How does a nanobody grip a helical surface where greasy side chains lie among polar and charged ones? Burying hydrocarbon is favorable, but burying a polar group without a partner is costly. The target is an aspartyl-phosphate phosphatase Spo0E family protein from Brevibacillus laterosporus.

Target sequence: MTKKVAQGDYTNKSETDKVISSLSEIELLKAFEDIQQKLVELYRLEGSFVNPAVLQLSQQLDEYIVAIQKLKAAR

Starting nanobody: EVQLVESGGGLVQAGGSLGLSCSASGLPFNFIERGWYRQAPGKQREFVARIIGDVITDYADTVKGRFTISRDNAKNTVYLQMNSLKPEDTAVYYCSSAITISYGYWGQGTLVTVSS

This is the structural model for those sequences.
């Protein structure tokens, strides 16, 4: 993994997994919030949750949720 | 686990007003979308109102101008102010909230009865 993705709209699943595995819980929550804000702004521009770019960003967020839940369960 | 709890339902006369609220607990995530749906006896659940982010609102045509959705992020609560109520507004009202398109949640519903 050569780069950390702070606000990646277009990060594929493999790169998302690599970024997630390198982050602490606090960093994951911050990245999640940043990506959520970008999702809302993309919705504002596109006007639909069925837009492929909006859907892709939402799917990226899903992986962050799974990772955060795993960290909380492991405590 | 996420819990959404609606309150504010009850019996009200036609032309009256009623405010619903929905509190959320159980997750550290903000919601990108919060909304209200309703289901009258024998009918499908239908969209009433939603708020996306903090400012983007959308309403069913049947409630525009009469209903207002808002949210208070500090209280993790979404509201539905219902004015000029009609008997046709009688339904169980459900709160919905979504963290992402795939991670959405429903409350148990609160009954609103509008008598003529």
């Amino acid at each position: 993994m050569t780069k950390k993705v702070a606000q990646g709209d277009y990060t594929n699943k493999s790169e998302t997994d690599k970024v997630i595995s390198s982050l602490s819980e606090i960093e994951l929550l911050k990245a999640f919030e940043d990506i959520q804000q970008k999702l809302v702004e993309l919705y504002r521009l596109e006007g639909s949750f069925v837009n492929p770019a909006v859907l892709q960003l939402s799917q990226q967020l899903d992986e962050y949720i799974v990772a955060i839940q795993k960290l909380k369960a492991a405590r | 686990e996420v819990q959404l709890v609606e309150s504010g339902g009850g019996l009200v006369q036609a032309g009256g007003s009623l405010g619903l609220s929905c509190s959320a607990s159980g997750l550290p995530f903000n919601f990108i979308e919060r909304g209200w749906y309703r289901q009258a006896p024998g009918k499908q659940r239908e969209f009433v109102a939603r708020i996306i982010g903090d400012v983007i609102t959308d309403y069913a045509d049947t409630v525009k101008g009469r209903f207002t959705i808002s949210r208070d992020n500090a209280k993790n609560t979404v509201y539905l102010q219902m004015n000029s109520l009609k008997p046709e507004d009688t339904a169980v009202y459900y709160c919905s909230s979504a963290i992402t398109i795939s991670y959405g949640y429903w409350g148990q519903g609160t009954l609103v009865t509008v008598s003529s």

All structures and outcomes here are computed, and none is measured. Numbering runs sequentially along each chain rather than by an antibody scheme. Swaps are always in the binder, and each round is compared with the parent sequence, the best design so far.

## Round 1

Binder Phe29 in CDR1 rests on target Phe32, Ile65 and Ile68, and Tyr103 in CDR3 on target Asp62 and Ile65. What does F29N+Y103T do?

Prediction: The modelled interaction gets much weaker, with no reliable pose. Small polar side chains probably cannot replace two rings covering target Ile65.

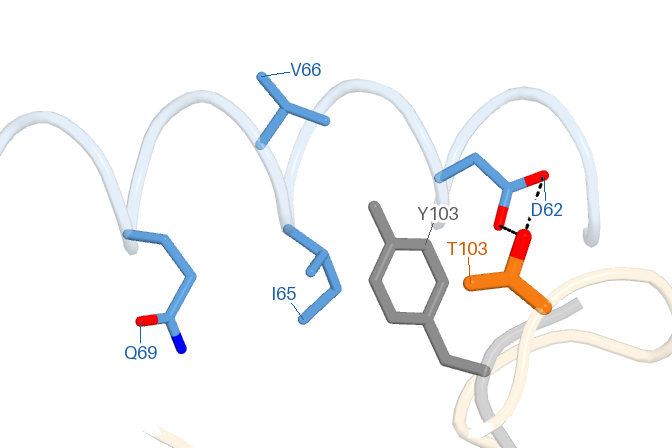
Y103T beside target Asp62, Ile65, Val66 and Gln69, with the old side chain gray, the new orange and target residues blue. Dashes in these pictures mark polar contacts in a single prediction; the description keeps to bonds found in a majority of the models.

## Round 2

In CDR3, Ile99 touches target Phe32 and Ile65, and Ile101 target Phe49, Leu55 and Ser58. Their backbones hydrogen-bond to target Gln36 and Ser58, respectively. How does I99H+I101F fare?

Prediction: Modelled binding weakens sharply, and placement becomes uncertain. Flat rings may fit poorly where branched chains sat.

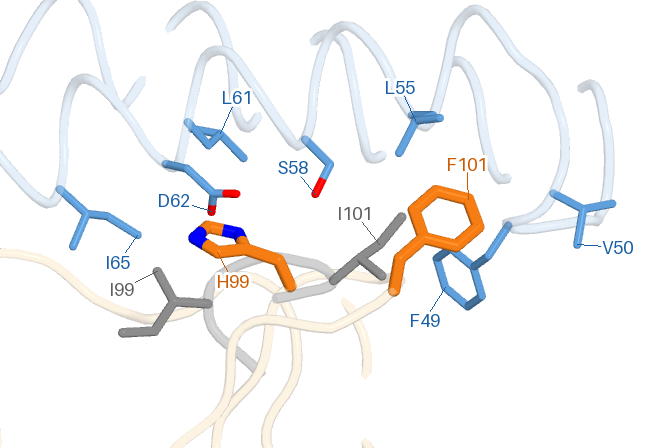
I99H+I101F with target Phe49, Leu55, Ser58, Asp62 and Ile65.

## Round 3

Binder Phe29 covers its hydrophobic patch, Val55 in CDR2 has no steady partner, and Ser102 hydrogen-bonds to target Asp62. What follows from F29T+V55I+S102Y?

Prediction: A much weaker modelled interaction, without a dependable pose. Losing the ring or crowding the aspartate could each contribute.

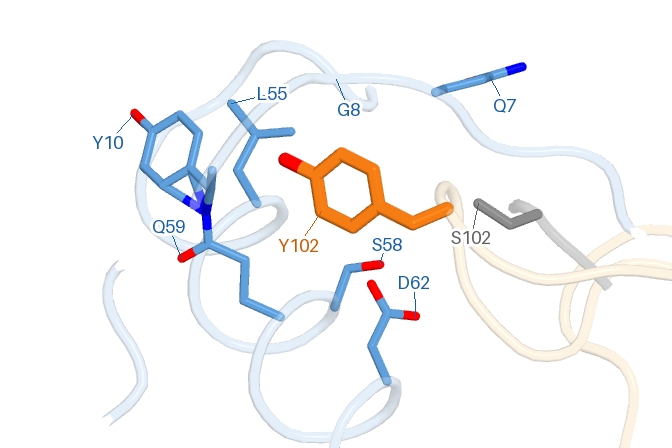
S102Y near target Ser58, Gln59 and Asp62.

## Round 4

Ile52 in CDR2 leans on target Tyr43, and binder Tyr103 on target Asp62 and Ile65. Does I52F+Y103Q help?

Prediction: The modelled interaction gets weaker, and no pose is trustworthy. The added ring apparently does not make up for the one removed.

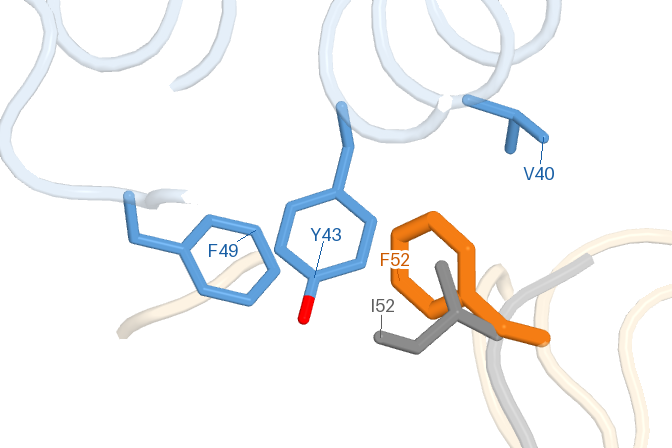
I52F with target Val40, Tyr43 and Phe49.

## Round 5

Binder Ile101 lies against target Phe49 and Leu55, and Tyr103 beside acidic target Asp62. What about I101F+Y103R?

Prediction: Modelled binding is weaker, with the pose unsettled. Arginine could pair with aspartate, but nothing shows that it does.

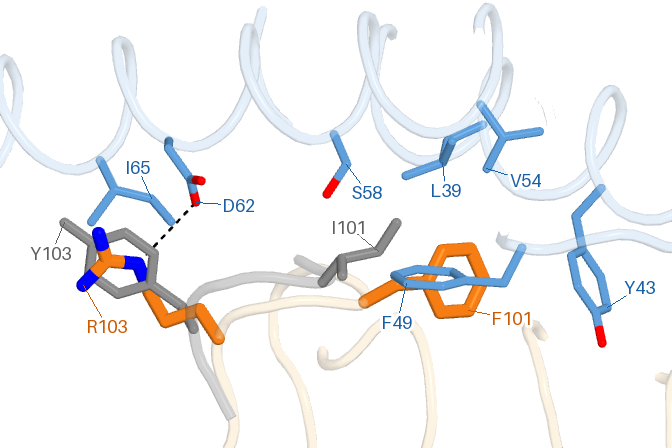
I101F+Y103R with target Phe49, Ser58, Asp62 and Ile65.

## Round 6

Binder Ile99 and Ile101 meet hydrophobic surface around target Ile65 and Phe49, respectively. What happens with I99G+I101R?

Prediction: The modelled interaction gets far weaker and lacks a credible pose. Glycine removes packing and loosens the loop, while arginine probably brings charge into greasy surroundings.

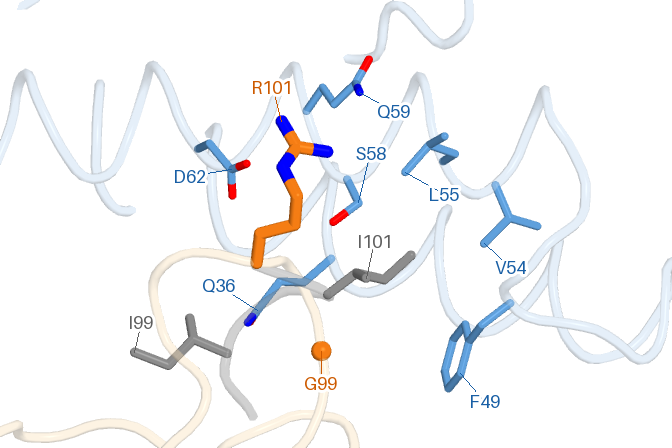
I99G+I101R overlaid on the parent's pose, near target Gln36, Phe49, Leu55 and Ser58.

## Round 7

In CDR2, Gly53 grazes target Val40 and Ile56 touches target Arg44; in CDR3, Tyr103 covers target Ile65. Where does G53L+I56F+Y103N lead?

Prediction: To much weaker modelled binding and no clear placement. Every variant lacking Tyr103 has lost ground, suggesting that it matters, though it never changes alone.

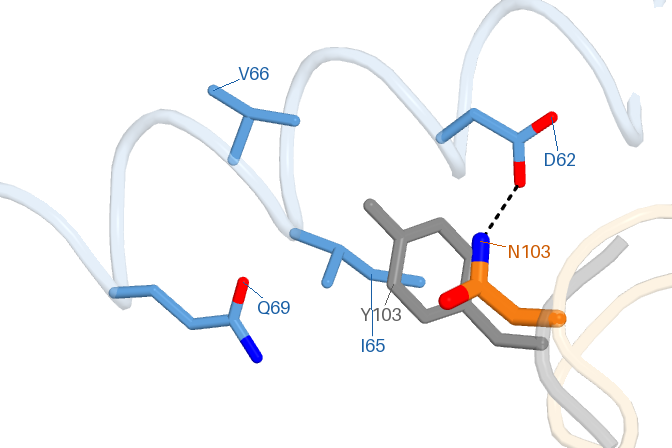
Y103N beside target Asp62, Ile65, Val66 and Gln69.

## Round 8

Binder Ile52 touches target Tyr43, and Val55 has no regular contact. Thr100 meets target Leu61 and hydrogen-bonds to target Asp62. How does I52T+V55K+T100L compare?

Prediction: The modelled interaction weakens greatly, leaving the pose in doubt. One plausible cost is that leucine has no hydroxyl to offer the aspartate.

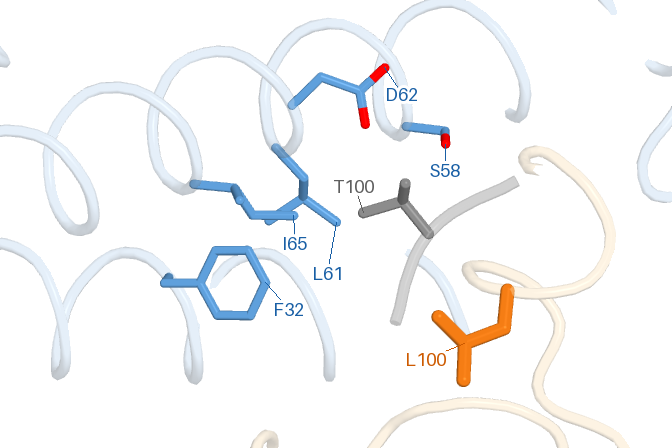
T100L overlaid on the parent's pose, near target Phe32, Leu61, Asp62 and Ile65.

## Round 9

Ile32 in CDR1 sits among target Gln36, Leu39, Val40 and Phe49, while binder Val55 lacks a steady partner. What does I32F+V55A bring?

Prediction: The modelled interaction gets stronger, and this becomes the parent sequence. Binder Phe32 keeps those neighbors and reaches target Tyr43; Ala55 stays uninvolved. Binder Phe29 also gains target Leu29, and Thr100 gains target Phe32. The ring may fill the space better, though its effect is not isolated.

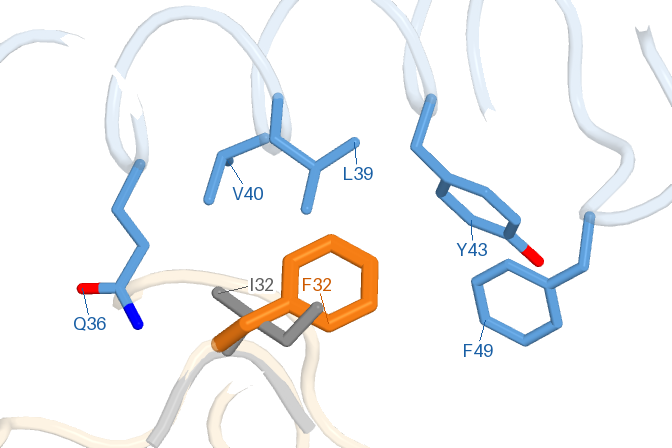
I32F among target Gln36, Leu39, Val40, Tyr43 and Phe49.

## Round 10

Binder Phe29 now touches target Leu29, Phe32, Ile65 and Ile68. Ile56 meets target Arg44, and Ser102 hydrogen-bonds to target Asp62. What comes of F29L+I56L+S102E?

Prediction: Modelled binding gets much weaker. Binder Leu29 loses target Leu29 and Ile65, while Leu56 keeps its contact. Glu102 touches target Asp62 without the hydrogen bond, probably adding repulsion between like charges.

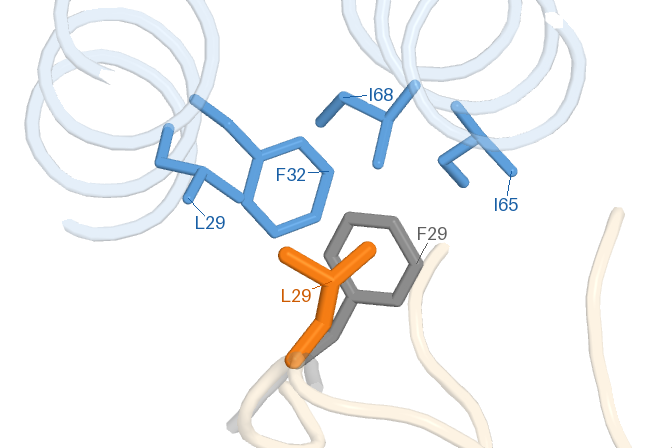
F29L with target Leu29, Phe32, Ile65 and Ile68.

## Round 11

Binder Ile56 contacts target Arg44, and Ile101 target Phe49, Leu55 and Ser58. Is I56L+I101F an improvement?

Prediction: The modelled interaction gets weaker. Leu56 holds its partner and Phe101 keeps the backbone hydrogen bond, but the ring meets target Val54 instead of Leu55. Binder Thr100 loses target Phe32, so the ring may displace the loop.

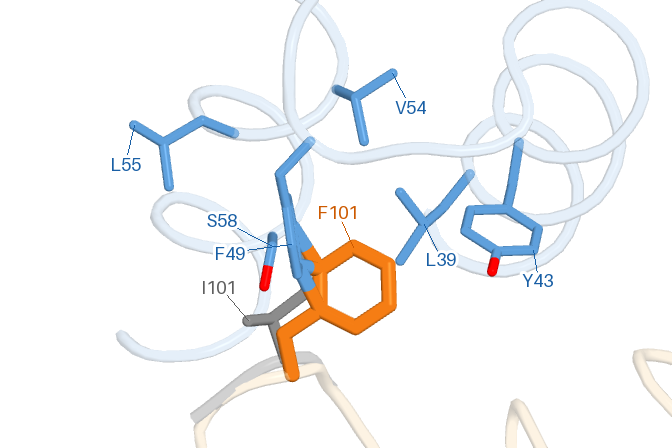
I101F with target Phe49, Val54, Leu55 and Ser58.

## Round 12

Binder Phe32 and Ile101 both touch target Phe49, and Gly53 skims target Val40. What is the effect of F32E+G53R+I101K?

Prediction: Far weaker modelled binding, with no convincing pose. Burying charges against this hydrophobic surface probably costs too much lost hydration.

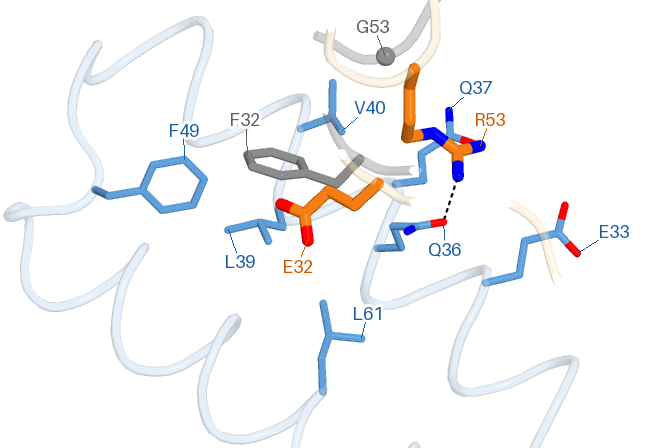
F32E+G53R near target Glu33, Gln36, Leu39, Val40 and Phe49.

## Round 13

In CDR1, the Asn30 backbone hydrogen-bonds to target Gln36, which Phe31 only brushes. Does N30S+F31I matter?

Prediction: The modelled interaction gets stronger, and both swaps enter the parent sequence. Local contacts persist and do not explain the gain. Farther off, binder Arg50, Ile52 and Ile56 gain target Phe49, Val40 and Tyr43, respectively. Binder Phe29, Thr100 and Tyr103 lose touch with target Leu29, Phe32 and Asp62, respectively, so the nanobody may settle differently.

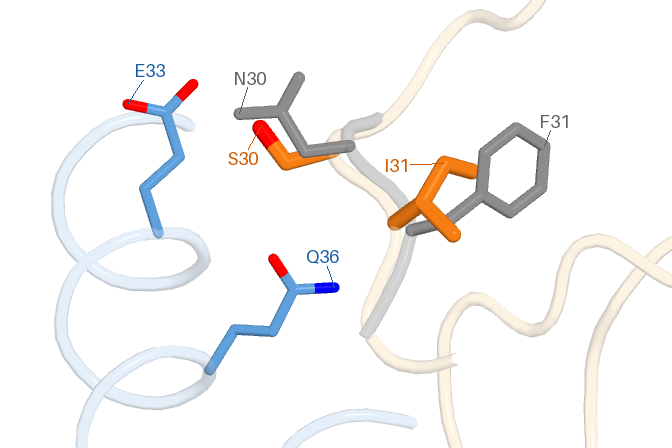
N30S+F31I beside target Glu33 and Gln36.

## Round 14

Binder Ile99 touches target Phe32 and Ile65; Thr100, target Leu61 and Asp62; and Ile101, target Phe49, Val54, Leu55 and Ser58. What does I99L+T100S+I101L do?

Prediction: Modelled binding strengthens, giving a new parent sequence. All three positions keep their hydrogen bonds, though Leu99 gives up target Phe32 and Leu101 target Val54. Binder Tyr103 regains target Asp62 but loses a hydrogen bond to target Gln69. Removing branching near the backbone may relax the loop while preserving its chemistry.

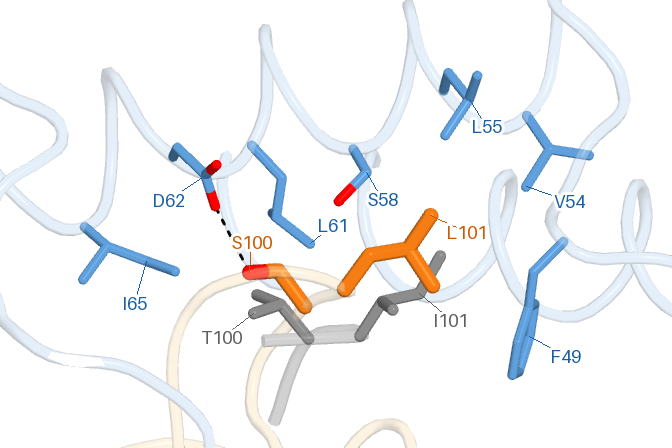
T100S+I101L with target Phe49, Leu55, Ser58, Leu61 and Asp62.

## Round 15

Binder Pro28 now has no steady contact, and Phe32 meets target Gln36, Leu39, Val40 and Phe49. How does P28T+F32L fare?

Prediction: The modelled interaction is about unchanged, and the parent sequence stays. Thr28 hydrogen-bonds to target Lys72, and Ser30 gains target Glu33. Leu32 loses target Val40 and Phe49, as Ile52 and Arg50 respectively do. Gains and losses may cancel.

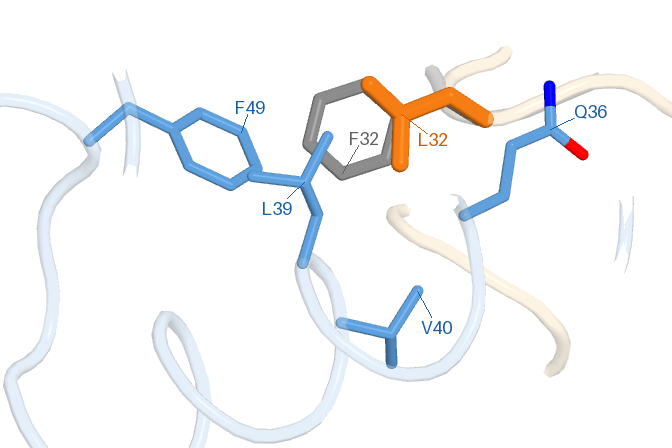
F32L with target Gln36, Leu39, Val40 and Phe49.

## Round 16

Binder Pro28 has no regular partner, and Asp58 in CDR2 hydrogen-bonds to target Tyr43. What about P28T+D58N?

Prediction: The modelled interaction gets weaker, so neither swap is kept. Thr28 touches target Lys72 without a hydrogen bond, and Asn58 still bonds to the tyrosine. A neutral amide may be a poorer acceptor than a carboxylate, though Thr28 could also contribute.

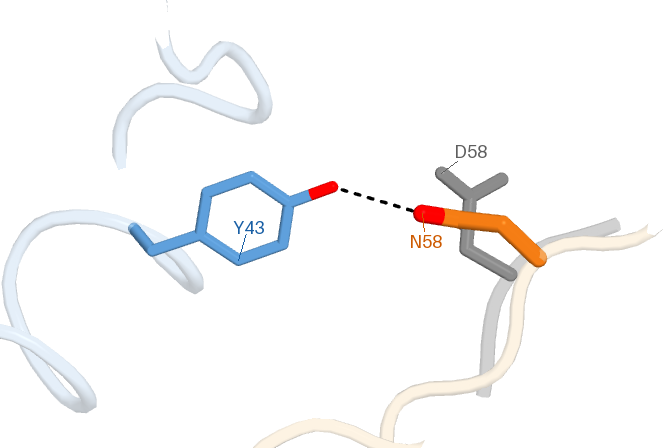
D58N beside target Tyr43.

## What the target wants

The best design comes from round 14 and carries N30S+F31I+I32F+V55A+I99L+T100S+I101L. Its predicted binding is much stronger than at the start, with moderate confidence in the interface.

Final sequence: EVQLVESGGGLVQAGGSLGLSCSASGLPFSIFERGWYRQAPGKQREFVARIIGDAITDYADTVKGRFTISRDNAKNTVYLQMNSLKPEDTAVYYCSSALSLSYGYWGQGTLVTVSS

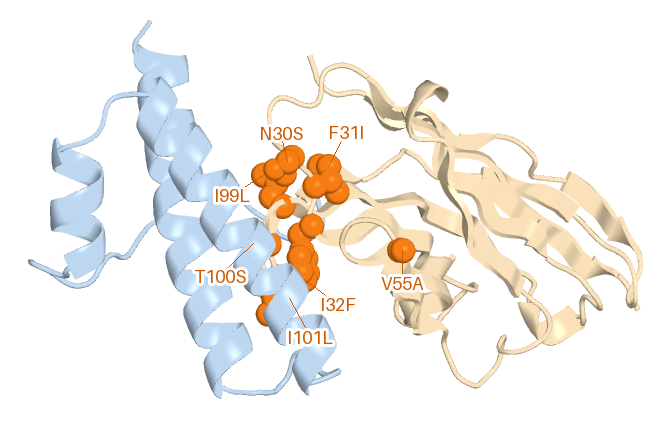
The final complex, with the target pale blue, the binder pale orange and side chains that differ from the start as orange spheres.

The predictions favor aromatic rings at binder positions 29 and 103, over the target surface from Phe32 to Ile65 and Ile68. They favor a hydrophobe at 32, phenylalanine in the best design, against target Leu39, Val40 and Phe49. Leucines suit 99 and 101, beside target Ile65 and Leu55, and isoleucines suit 52 and 56, around target Tyr43.

The favored polar partners are small hydroxyl side chains at 100 and 102 for target Asp62, aspartate at 58 for target Tyr43, and backbone hydrogen bonds to target Gln36 and Ser58. Because swaps always come in groups, these preferences are inferences. The predictions argue against charge at 32 or 101, a ring at 101, an acid at 102, and giving up the rings at 29 and 103.